Antibody Fv variants against a DUF2794 domain-containing protein

The target was a DUF2794 domain-containing protein from Alphaproteobacteria: MSDVLSFDDHPPARPVLANRPGRDLATIFFDRRELRLILDIYGYMVARGEWRDYAIGQHRDSCTFAVFRRTADGALYRIRKEPALANRQGAYSVVSASGQVLKRGRELAQVLKVFDKKRLRVVD

The starting Fv, numbered sequentially along each chain, was: VH: QVQLVQSGAEVKKPGASVKVSCKASGYTFTIYDINWVRQAPGQGLEWMGDIMVRFDYPQYDKKFQGRVTMTRDTSISTAYMELSRLRSDDTAVYYCARINLYGKDPRSMDVWGQGTTVTVSS VL: DIQMTQSPSFLSASVGDRVTITCRASQGINNYLAWYQQKPEKAPKRLIYAASRLASGVPSRFSGSGSGTEFTLTISSLQPEDFATYYCQQTYSSYYTFGQGTKLEIK

Predicted complex (target, then binder):
Amino acid sequence: MSDVLSFDDHPPARPVLANRPGRDLATIFFDRRELRLILDIYGYMVARGEWRDYAIGQHRDSCTFAVFRRTADGALYRIRKEPALANRQGAYSVVSASGQVLKRGRELAQVLKVFDKKRLRVVD
Amino acid sequence: QVQLVQSGAEVKKPGASVKVSCKASGYTFTIYDINWVRQAPGQGLEWMGDIMVRFDYPQYDKKFQGRVTMTRDTSISTAYMELSRLRSDDTAVYYCARINLYGKDPRSMDVWGQGTTVTVSS
Amino acid sequence: DIQMTQSPSFLSASVGDRVTITCRASQGINNYLAWYQQKPEKAPKRLIYAASRLASGVPSRFSGSGSGTEFTLTISSLQPEDFATYYCQQTYSSYYTFGQGTKLEIK
Repeated sequence: MSDVLSFDDHPPARPVLANRPGRDLATIFFDRRELRLILDIYGYMVARGEWRDYAIGQHRDSCTFAVFRRTADGALYRIRKEPALANRQGAYSVVSASGQVLKRGRELAQVLKVFDKKRLRVVD
Repeated sequence: QVQLVQSGAEVKKPGASVKVSCKASGYTFTIYDINWVRQAPGQGLEWMGDIMVRFDYPQYDKKFQGRVTMTRDTSISTAYMELSRLRSDDTAVYYCARINLYGKDPRSMDVWGQGTTVTVSS
Repeated sequence: DIQMTQSPSFLSASVGDRVTITCRASQGINNYLAWYQQKPEKAPKRLIYAASRLASGVPSRFSGSGSGTEFTLTISSLQPEDFATYYCQQTYSSYYTFGQGTKLEIK
């Protein structure tokens, strides 16, 4: 395993995941099931050498799990949760480095299938 | 070398609580989940729950929901399991075991603590 | 929850025997299956992970096979130190469940 957790190049006031469920209702965060789904694909992609680091952002309207090959290059993808869209086009999305929404939906597991070998044409 | 060292045996009365510690050494504590498994005398292994150490996020089997709390202190690489409102059928050996949080390999418990005997006398 | 059923629950065998223990999952678990050995008053020890991969330091007489819902642990030539209780465990779902165990005793 070579999971290298992202460390902000900028000093945050506290750890990105300091907001536990039920502690601060003013910010959006990933719950345990969501984190498990994300980390499963993260671990797979790290093992393949495609991702090296991640960062989690928690904001009033959304939270993101950003993945990097190299921090200096910017995020390759952002996995995003926007609860305000839950009853419309879906709270979950994957966004490319260019800002294009690659997939959106109501179920995170389905949205994360954008990273499936078949859809990414991942070659190994 | 990788170790999980648990706190010593406990004897408790029904209705009390017990808190078992599990101190990790020899690895980066935050990249593994800590699981708790118990075994009553003469019985099989029973998974109680786990904690995602990195995120301070526990999950409990429904049998224990409401009576168990799993926590950790990353500054001393230690996980804790507290079981409240003890009953005689909570008499068991309690194990901690680690599971890799990240990586592509299917998860398994590669390192176990030595076990902590909790006896609940009626 | 995913139920794990081991067979047999109890097995009597002689040194040198080939022993097979089976584990059935109530739904597909891919290869997210591990086998553990436990001797009296000791913590379990991992033997096999990912259904078929041998853990470090485990003798090659142990092997695992299967995928999906049916899995086997095989000991090709039973040794005196192999008399123990064996457990399978699934780690496919969020709740990791064990089989009920198979106690292997000397005949």

All structures and binding effects described here, however plausible, were predicted rather than measured.

Round 1. Changing heavy-chain tyrosine 57 to glutamate and glycine 103 to histidine made predicted affinity fall sharply from the start. Tyr57 had lain against target Pro21, Asp31, Arg32 and Leu35 and hydrogen-bonded to the Phe30 backbone, while Gly103 had grazed target Gly43. The variant could not be placed reliably. Lost ring contacts or crowding at position 103 may have been responsible, and the starting design remained the current lead.

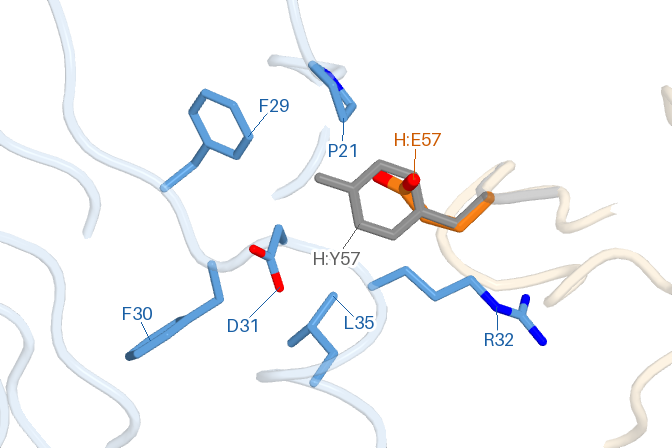
Heavy-chain tyrosine 57 to glutamate, overlaid on the earlier pose, with the old side chain gray, the new one orange, and target residues including Pro21, Phe30 and Arg32 blue. Only one of the repeated predictions is pictured each time, with dashes for its possible hydrogen bonds; the description keeps to bonds found in a majority of the models.

Round 2. Heavy-chain tyrosine 57 to leucine was computed to be favorable and was carried forward. This CDR-H2 position kept its backbone hydrogen bond and contact with target Arg32 but gave up the ring's other interactions. The pose shifted, and heavy-chain Tyr102 gained contact with target Tyr42. The smaller hydrophobic side chain may have let the Fv settle into a better overall fit.

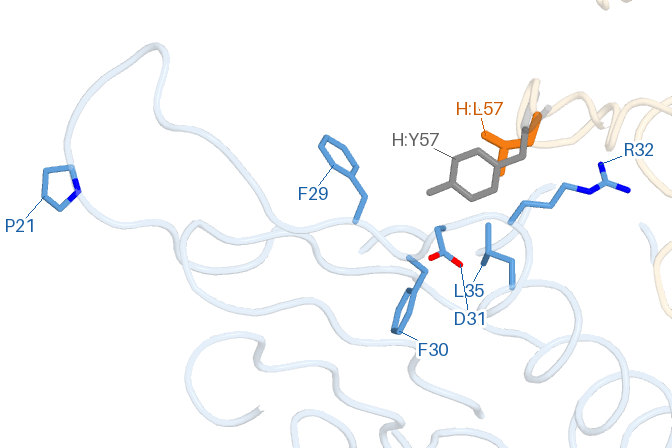
Heavy-chain tyrosine 57 to leucine, with target Pro21, Phe30, Asp31, Arg32 and Leu35.

Round 3. With heavy-chain isoleucine 31 changed to asparagine, predicted affinity rose, and the variant became the current lead. Neither side chain at this CDR-H1 position touched the target consistently. The pose moved, but direct contacts did not explain the gain.

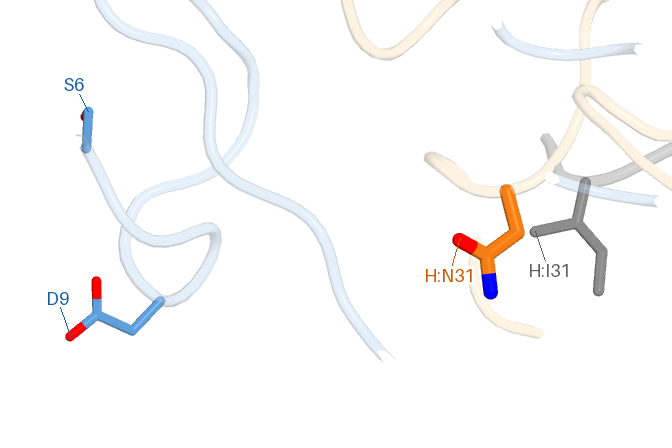
Heavy-chain isoleucine 31 to asparagine, with target Ser6 and Asp9.

Round 4. Heavy-chain isoleucine 51 to asparagine was computed to be unfavorable and was dropped. Both residues only brushed target Arg32, so the contacts offered no explanation. The isoleucine may have supported CDR-H2 from within, a role less suited to a polar amide.

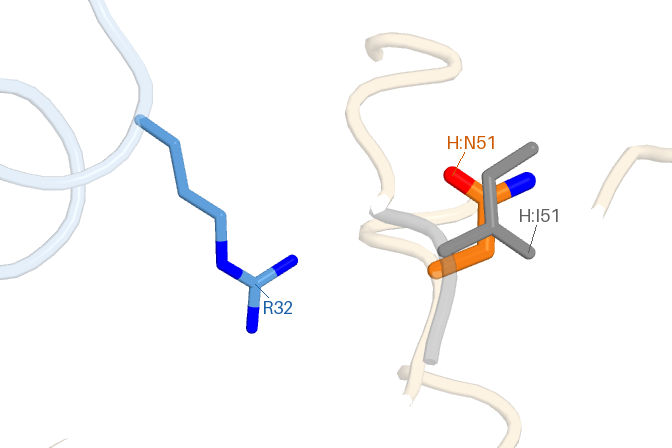
Heavy-chain isoleucine 51 to asparagine, with target Arg32.

Round 5. On changing light-chain tyrosine 96 to tryptophan, the modelled interface deteriorated badly, and the current lead stood. Tyr96, in CDR-L3, had made no persistent target contact, yet the variant lacked a dependable binding mode. This position commonly lies where the variable domains meet, so a larger ring may have disturbed the neighboring heavy-chain loops.

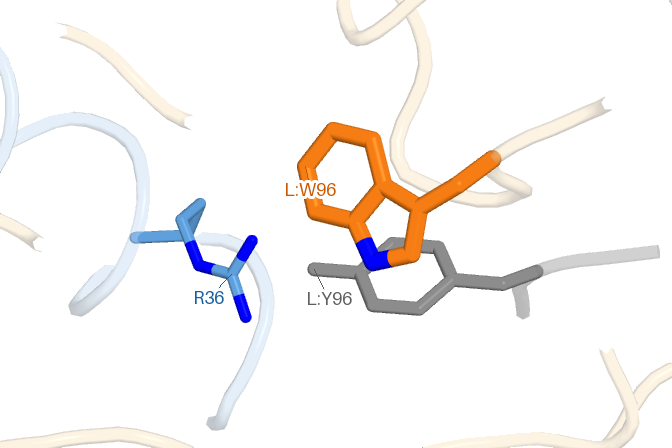
Light-chain tyrosine 96 to tryptophan, with target Arg36.

Round 6. Heavy-chain tyrosine 102 to phenylalanine and proline 106 to leucine together improved the modelled interface, and both CDR-H3 edits were kept. Tyr102 had rested on target Leu39, Tyr42 and Gly43. In a shifted pose, Phe102 lay among target Phe7, His10, Leu39, Tyr42 and Tyr54, largely aromatic surroundings suited to a nonpolar ring. Position 106 had no lasting target contact before or after, but removing proline could have relaxed the loop, so neither edit could be credited alone.

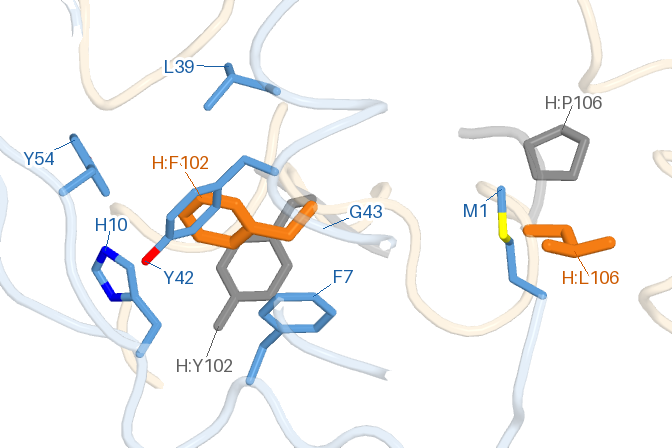
Heavy-chain tyrosine 102 to phenylalanine and proline 106 to leucine, with target Phe7, His10, Leu39, Tyr42 and Tyr54.

Round 7. Heavy-chain methionine 52 to alanine brought a steep fall in predicted affinity and was discarded. Met52 had stretched from CDR-H2 across Arg32, Leu35 and Arg36 on the target's helical surface, whereas the variant's placement was uncertain. A methyl group was probably too short to cover the leucine and the aliphatic stems of the arginines.

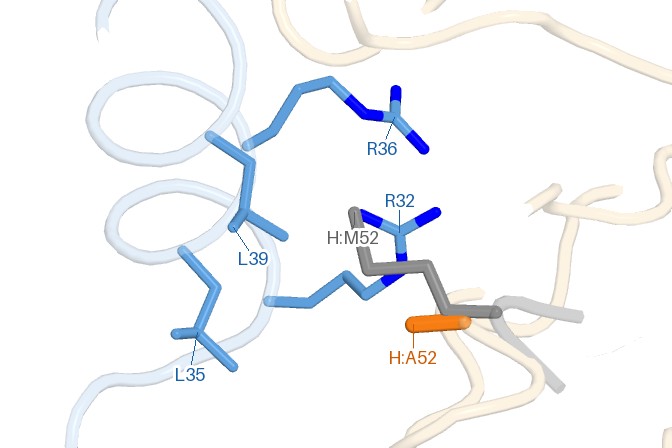
Heavy-chain methionine 52 to alanine, with target Arg32, Leu35, Arg36 and Leu39.

Round 8. The pairing of heavy-chain methionine 52 to isoleucine with phenylalanine 102 to tryptophan was computed to be strongly unfavorable, and neither edit was retained. Ile52 reached target Arg32 but no longer Leu35 or Arg36. Trp102 kept most of the phenylalanine's partners, exchanging target His10 for Gly43, while the pose changed and heavy-chain Leu101 came away from target Leu39. The shorter, branched residue at 52, the bulkier ring at 102, or both could have spoiled the fit.

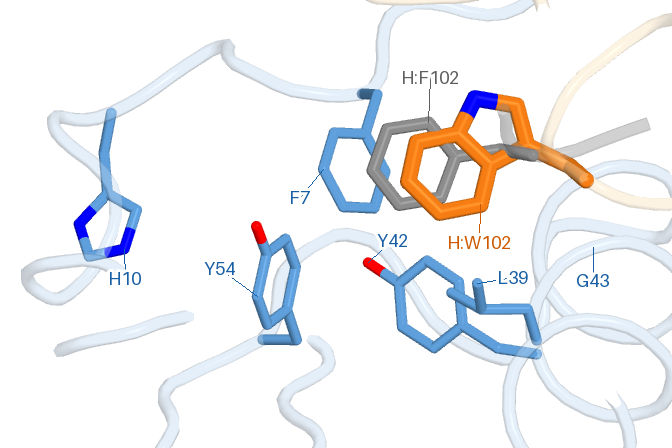
Heavy-chain phenylalanine 102 to tryptophan, with target Phe7, His10, Leu39, Tyr42, Gly43 and Tyr54.

Round 9. After heavy-chain leucine 101 was changed to tyrosine and arginine 107 to lysine, predicted affinity fell far below that of the current lead, which stayed. In CDR-H3, Leu101 had touched target Leu39 and hydrogen-bonded through its backbone to Arg36. In an altered pose, Tyr101 hydrogen-bonded to target Arg36 and lay against Arg36, Leu39 and Asp40, and heavy-chain Phe102 reached target Gly43. Lys107 preserved the salt bridge to target Asp40 without the arginine's close approach to the like-charged target Arg36. These seemingly helpful contacts did not account for the loss.

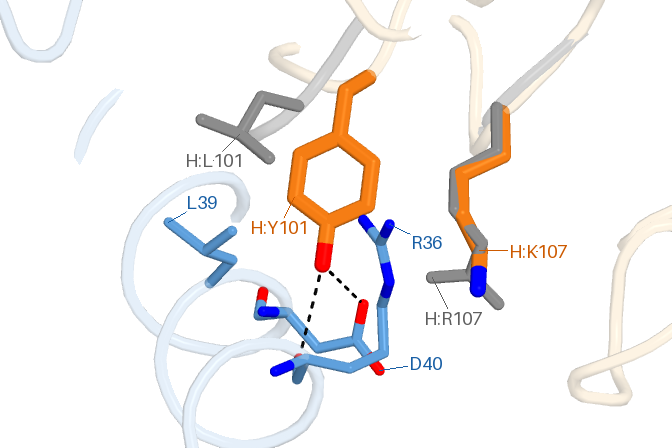
Heavy-chain leucine 101 to tyrosine and arginine 107 to lysine, with the old binder overlaid on the new pose beside target Arg36, Leu39 and Asp40.

Round 10. Heavy-chain methionine 52 to tryptophan made the modelled interface deteriorate, so methionine stayed. The indole kept the contacts with target Arg32, Leu35 and Arg36 and added Leu39, but heavy-chain Asp33 lost its salt bridge to target Arg36. The added hydrophobic contact apparently did not repay the loss of that charge pair.

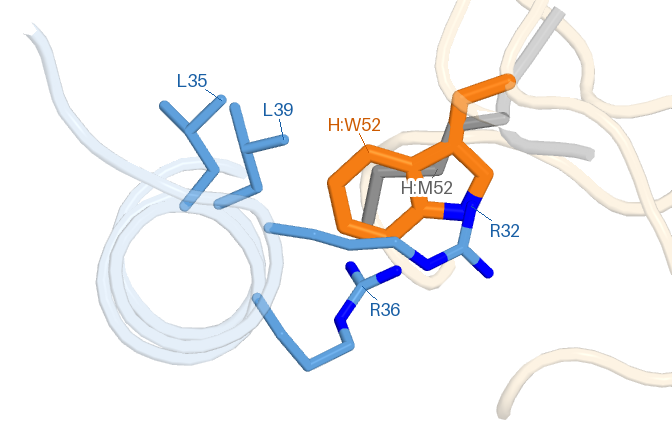
Heavy-chain methionine 52 to tryptophan, with target Arg32, Leu35, Arg36 and Leu39.

Round 11. Changing heavy-chain asparagine 31 to leucine and leucine 101 to glutamine left predicted affinity essentially level, and the current lead was kept. As the pose shifted, position 31 went from skimming target Phe7 and His10 to skimming His10 and Pro12. Gln101 lost the contact with target Leu39 but preserved the backbone hydrogen bond to Arg36. That bond may have mattered more than the side-chain contact, although the edits could also have offset each other.

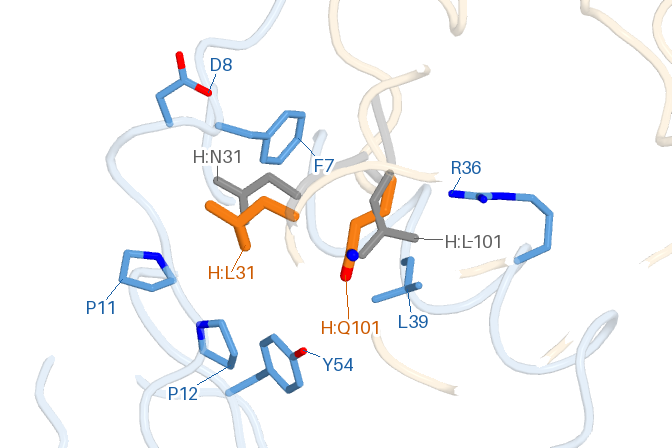
Heavy-chain asparagine 31 to leucine and leucine 101 to glutamine, with target Phe7, Pro12, Arg36 and Leu39.

Round 12. Heavy-chain methionine 52 to aspartate was computed to be highly unfavorable and was set aside. No trustworthy pose emerged. Although an acid might seem to complement target Arg32 and Arg36, methionine had offered them and Leu35 a long nonpolar surface. A short carboxylate probably could not replace it and would have been costly to bury.

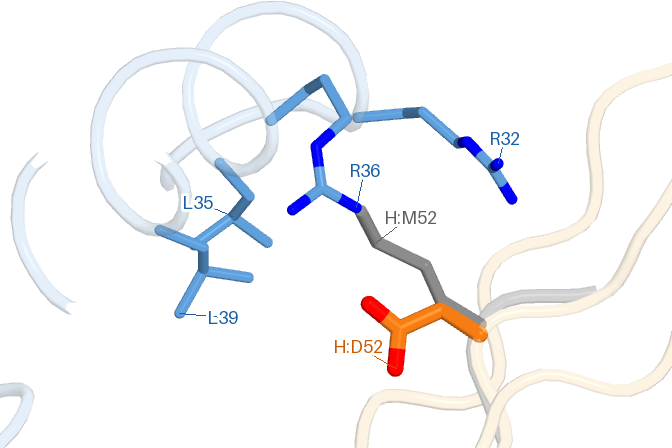
Heavy-chain methionine 52 to aspartate, overlaid on the earlier pose, with target Arg32, Leu35, Arg36 and Leu39.

Round 13. With heavy-chain phenylalanine 102 changed to tyrosine and light-chain asparagine 30 to serine, predicted affinity rose, and both edits entered the current lead. In the new pose, the restored Tyr102 stayed against target Leu39, Tyr42 and Tyr54, traded Phe7 and His10 for Val4, and hydrogen-bonded to Tyr54. Light-chain position 30, in CDR-L1, had no regular target contact in either form. The hydrogen bond was a plausible contributor, but neither this round nor round 6 compared tyrosine with phenylalanine in isolation.

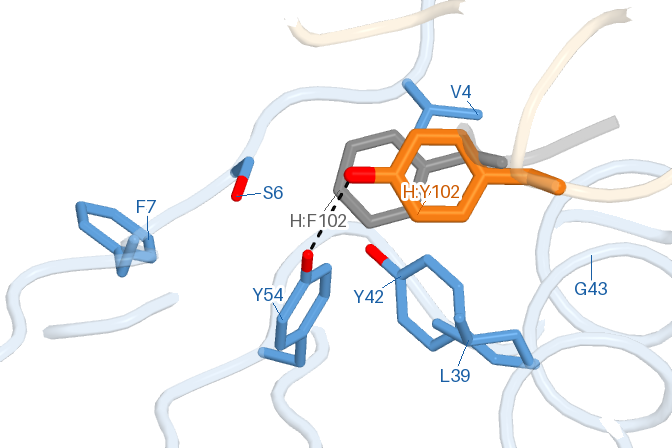
Heavy-chain phenylalanine 102 to tyrosine, with target Val4, Phe7, Leu39, Tyr42 and Tyr54.

Round 14. Heavy-chain leucine 101 to threonine, combined with lysine 104 to arginine, caused the modelled interface to deteriorate severely, and both were dropped. Thr101 lacked the backbone hydrogen bond to target Arg36 and made only glancing contact with Leu39, Gly43 and Tyr44. Arg104 lost the lysine's contact with target Met1. The pose moved, and heavy-chain Tyr102 lost its hold on target Leu39 and Tyr42 and its hydrogen bond to Tyr54, suggesting that one or both edits had unseated CDR-H3.

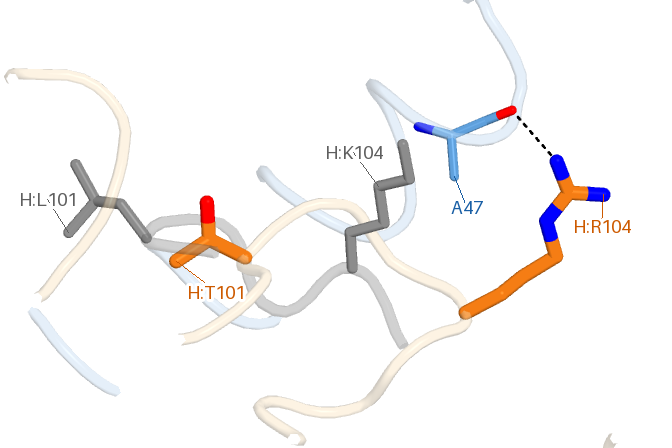
Heavy-chain leucine 101 to threonine and lysine 104 to arginine, with the old binder overlaid on the new pose and target Ala47 shown.

Round 15. When heavy-chain aspartate 50 was changed to tyrosine and methionine 52 to glutamate, predicted affinity fell steeply, leaving the current lead in place. Asp50, in CDR-H2, had formed a salt bridge with target Arg32, and Met52 had lain along target Arg32 and Arg36. The variant had no well-defined position on the target. An acid at 52 apparently could not make up for removing both that bridge and the nonpolar cover.

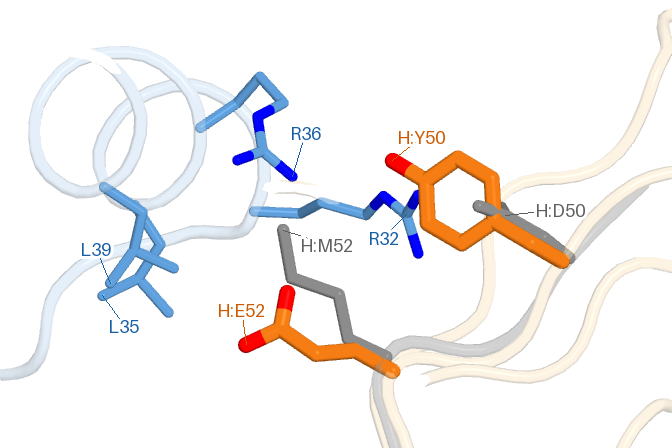
Heavy-chain aspartate 50 to tyrosine and methionine 52 to glutamate, overlaid on the earlier pose, with target Arg32, Leu35, Arg36 and Leu39.

Round 16. Heavy-chain aspartate 50 to phenylalanine together with leucine 101 to tyrosine was computed to be very unfavorable and was not adopted. The pose was too uncertain to show what replaced Leu101's contacts with target Arg36 and Leu39. Phenylalanine could not supply the salt bridge to target Arg32, but Tyr101 had also accompanied a large loss in round 9, so either edit might have been responsible.

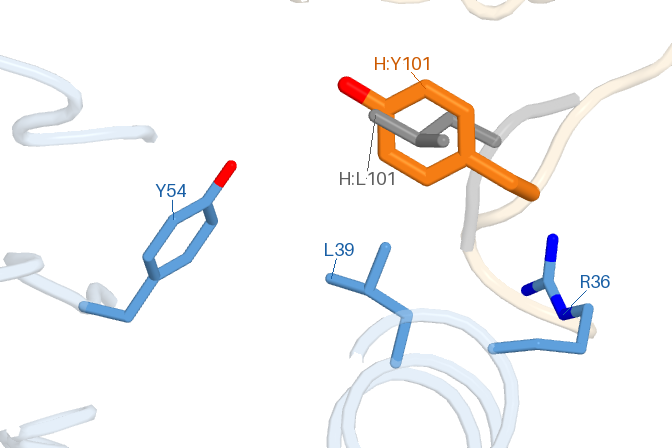
Heavy-chain leucine 101 to tyrosine, overlaid on the earlier pose, with target Arg36, Leu39 and Tyr54.

Round 17. Heavy-chain phenylalanine 55 to tryptophan lowered predicted affinity and was not kept. Phe55, in CDR-H2, had spanned target Leu35 on a helix and Ile56 on a strand. Trp55 also reached target Phe29, Leu39 and Tyr54 as the pose shifted. The wider contact did not explain the loss, though accommodating the indole may have compromised the fit elsewhere.

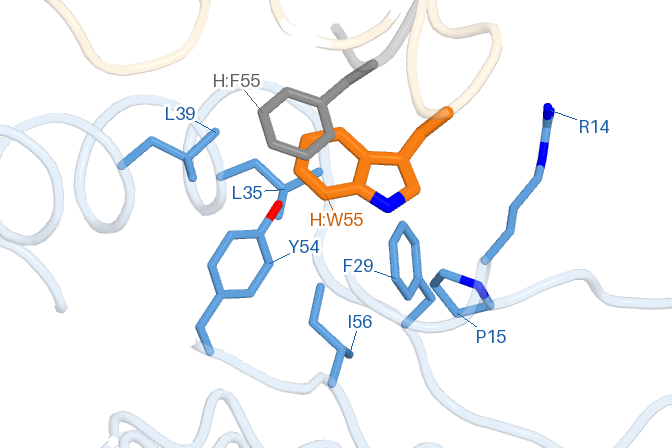
Heavy-chain phenylalanine 55 to tryptophan, with target Phe29, Leu35, Leu39, Tyr54 and Ile56.

The best design overall came from round 13, with a confidently modelled interface and predicted affinity far above the start. It carried heavy-chain isoleucine 31 to asparagine, tyrosine 57 to leucine and proline 106 to leucine, plus light-chain asparagine 30 to serine.

Its sequence was: VH: QVQLVQSGAEVKKPGASVKVSCKASGYTFTNYDINWVRQAPGQGLEWMGDIMVRFDLPQYDKKFQGRVTMTRDTSISTAYMELSRLRSDDTAVYYCARINLYGKDLRSMDVWGQGTTVTVSS VL: DIQMTQSPSFLSASVGDRVTITCRASQGISNYLAWYQQKPEKAPKRLIYAASRLASGVPSRFSGSGSGTEFTLTISSLQPEDFATYYCQQTYSSYYTFGQGTKLEIK

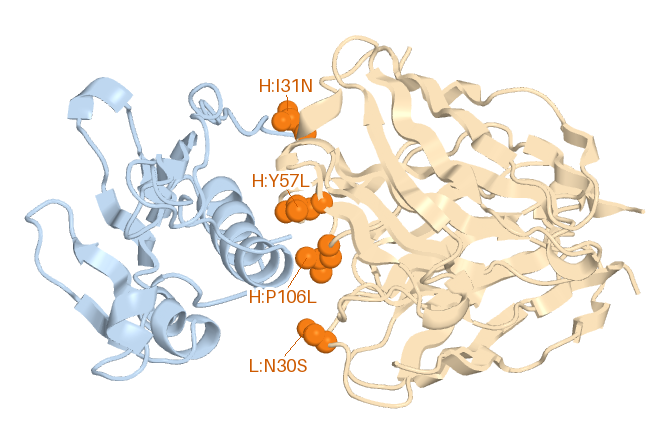
The final complex, with the target pale blue, the binder pale orange, and side chains that differ from the start as orange spheres.

The predictions favored a binder whose heavy-chain loops covered the target's helical surface from Arg32 to Gly43 and matched the charges on and around it. Heavy-chain Asp50 and Asp33 paired with target Arg32 and Arg36, respectively, and heavy-chain Arg107 and Arg54 with target Asp40 and Asp8. Alongside these salt bridges, the preferred heavy-chain residues were a flexible, nonpolar methionine at 52, phenylalanine rather than tryptophan at 55, and leucine rather than tyrosine at 57. In CDR-H3, the favored arrangement kept the backbone of 101 bonded to target Arg36 and set a tyrosine or phenylalanine at 102 against target Leu39, Tyr42 and Tyr54.

The predictions disfavored small, acidic or bulky residues at heavy-chain 52, as well as asparagine at heavy-chain 51 and tryptophan at light-chain 96, although those last positions had little contact with the target. On the weaker evidence of paired edits, they also argued against aromatic replacements for heavy-chain Asp50 and against tyrosine or threonine at heavy-chain 101. Larger side chains that touched more of this target repeatedly gave lower predicted affinity than those they replaced.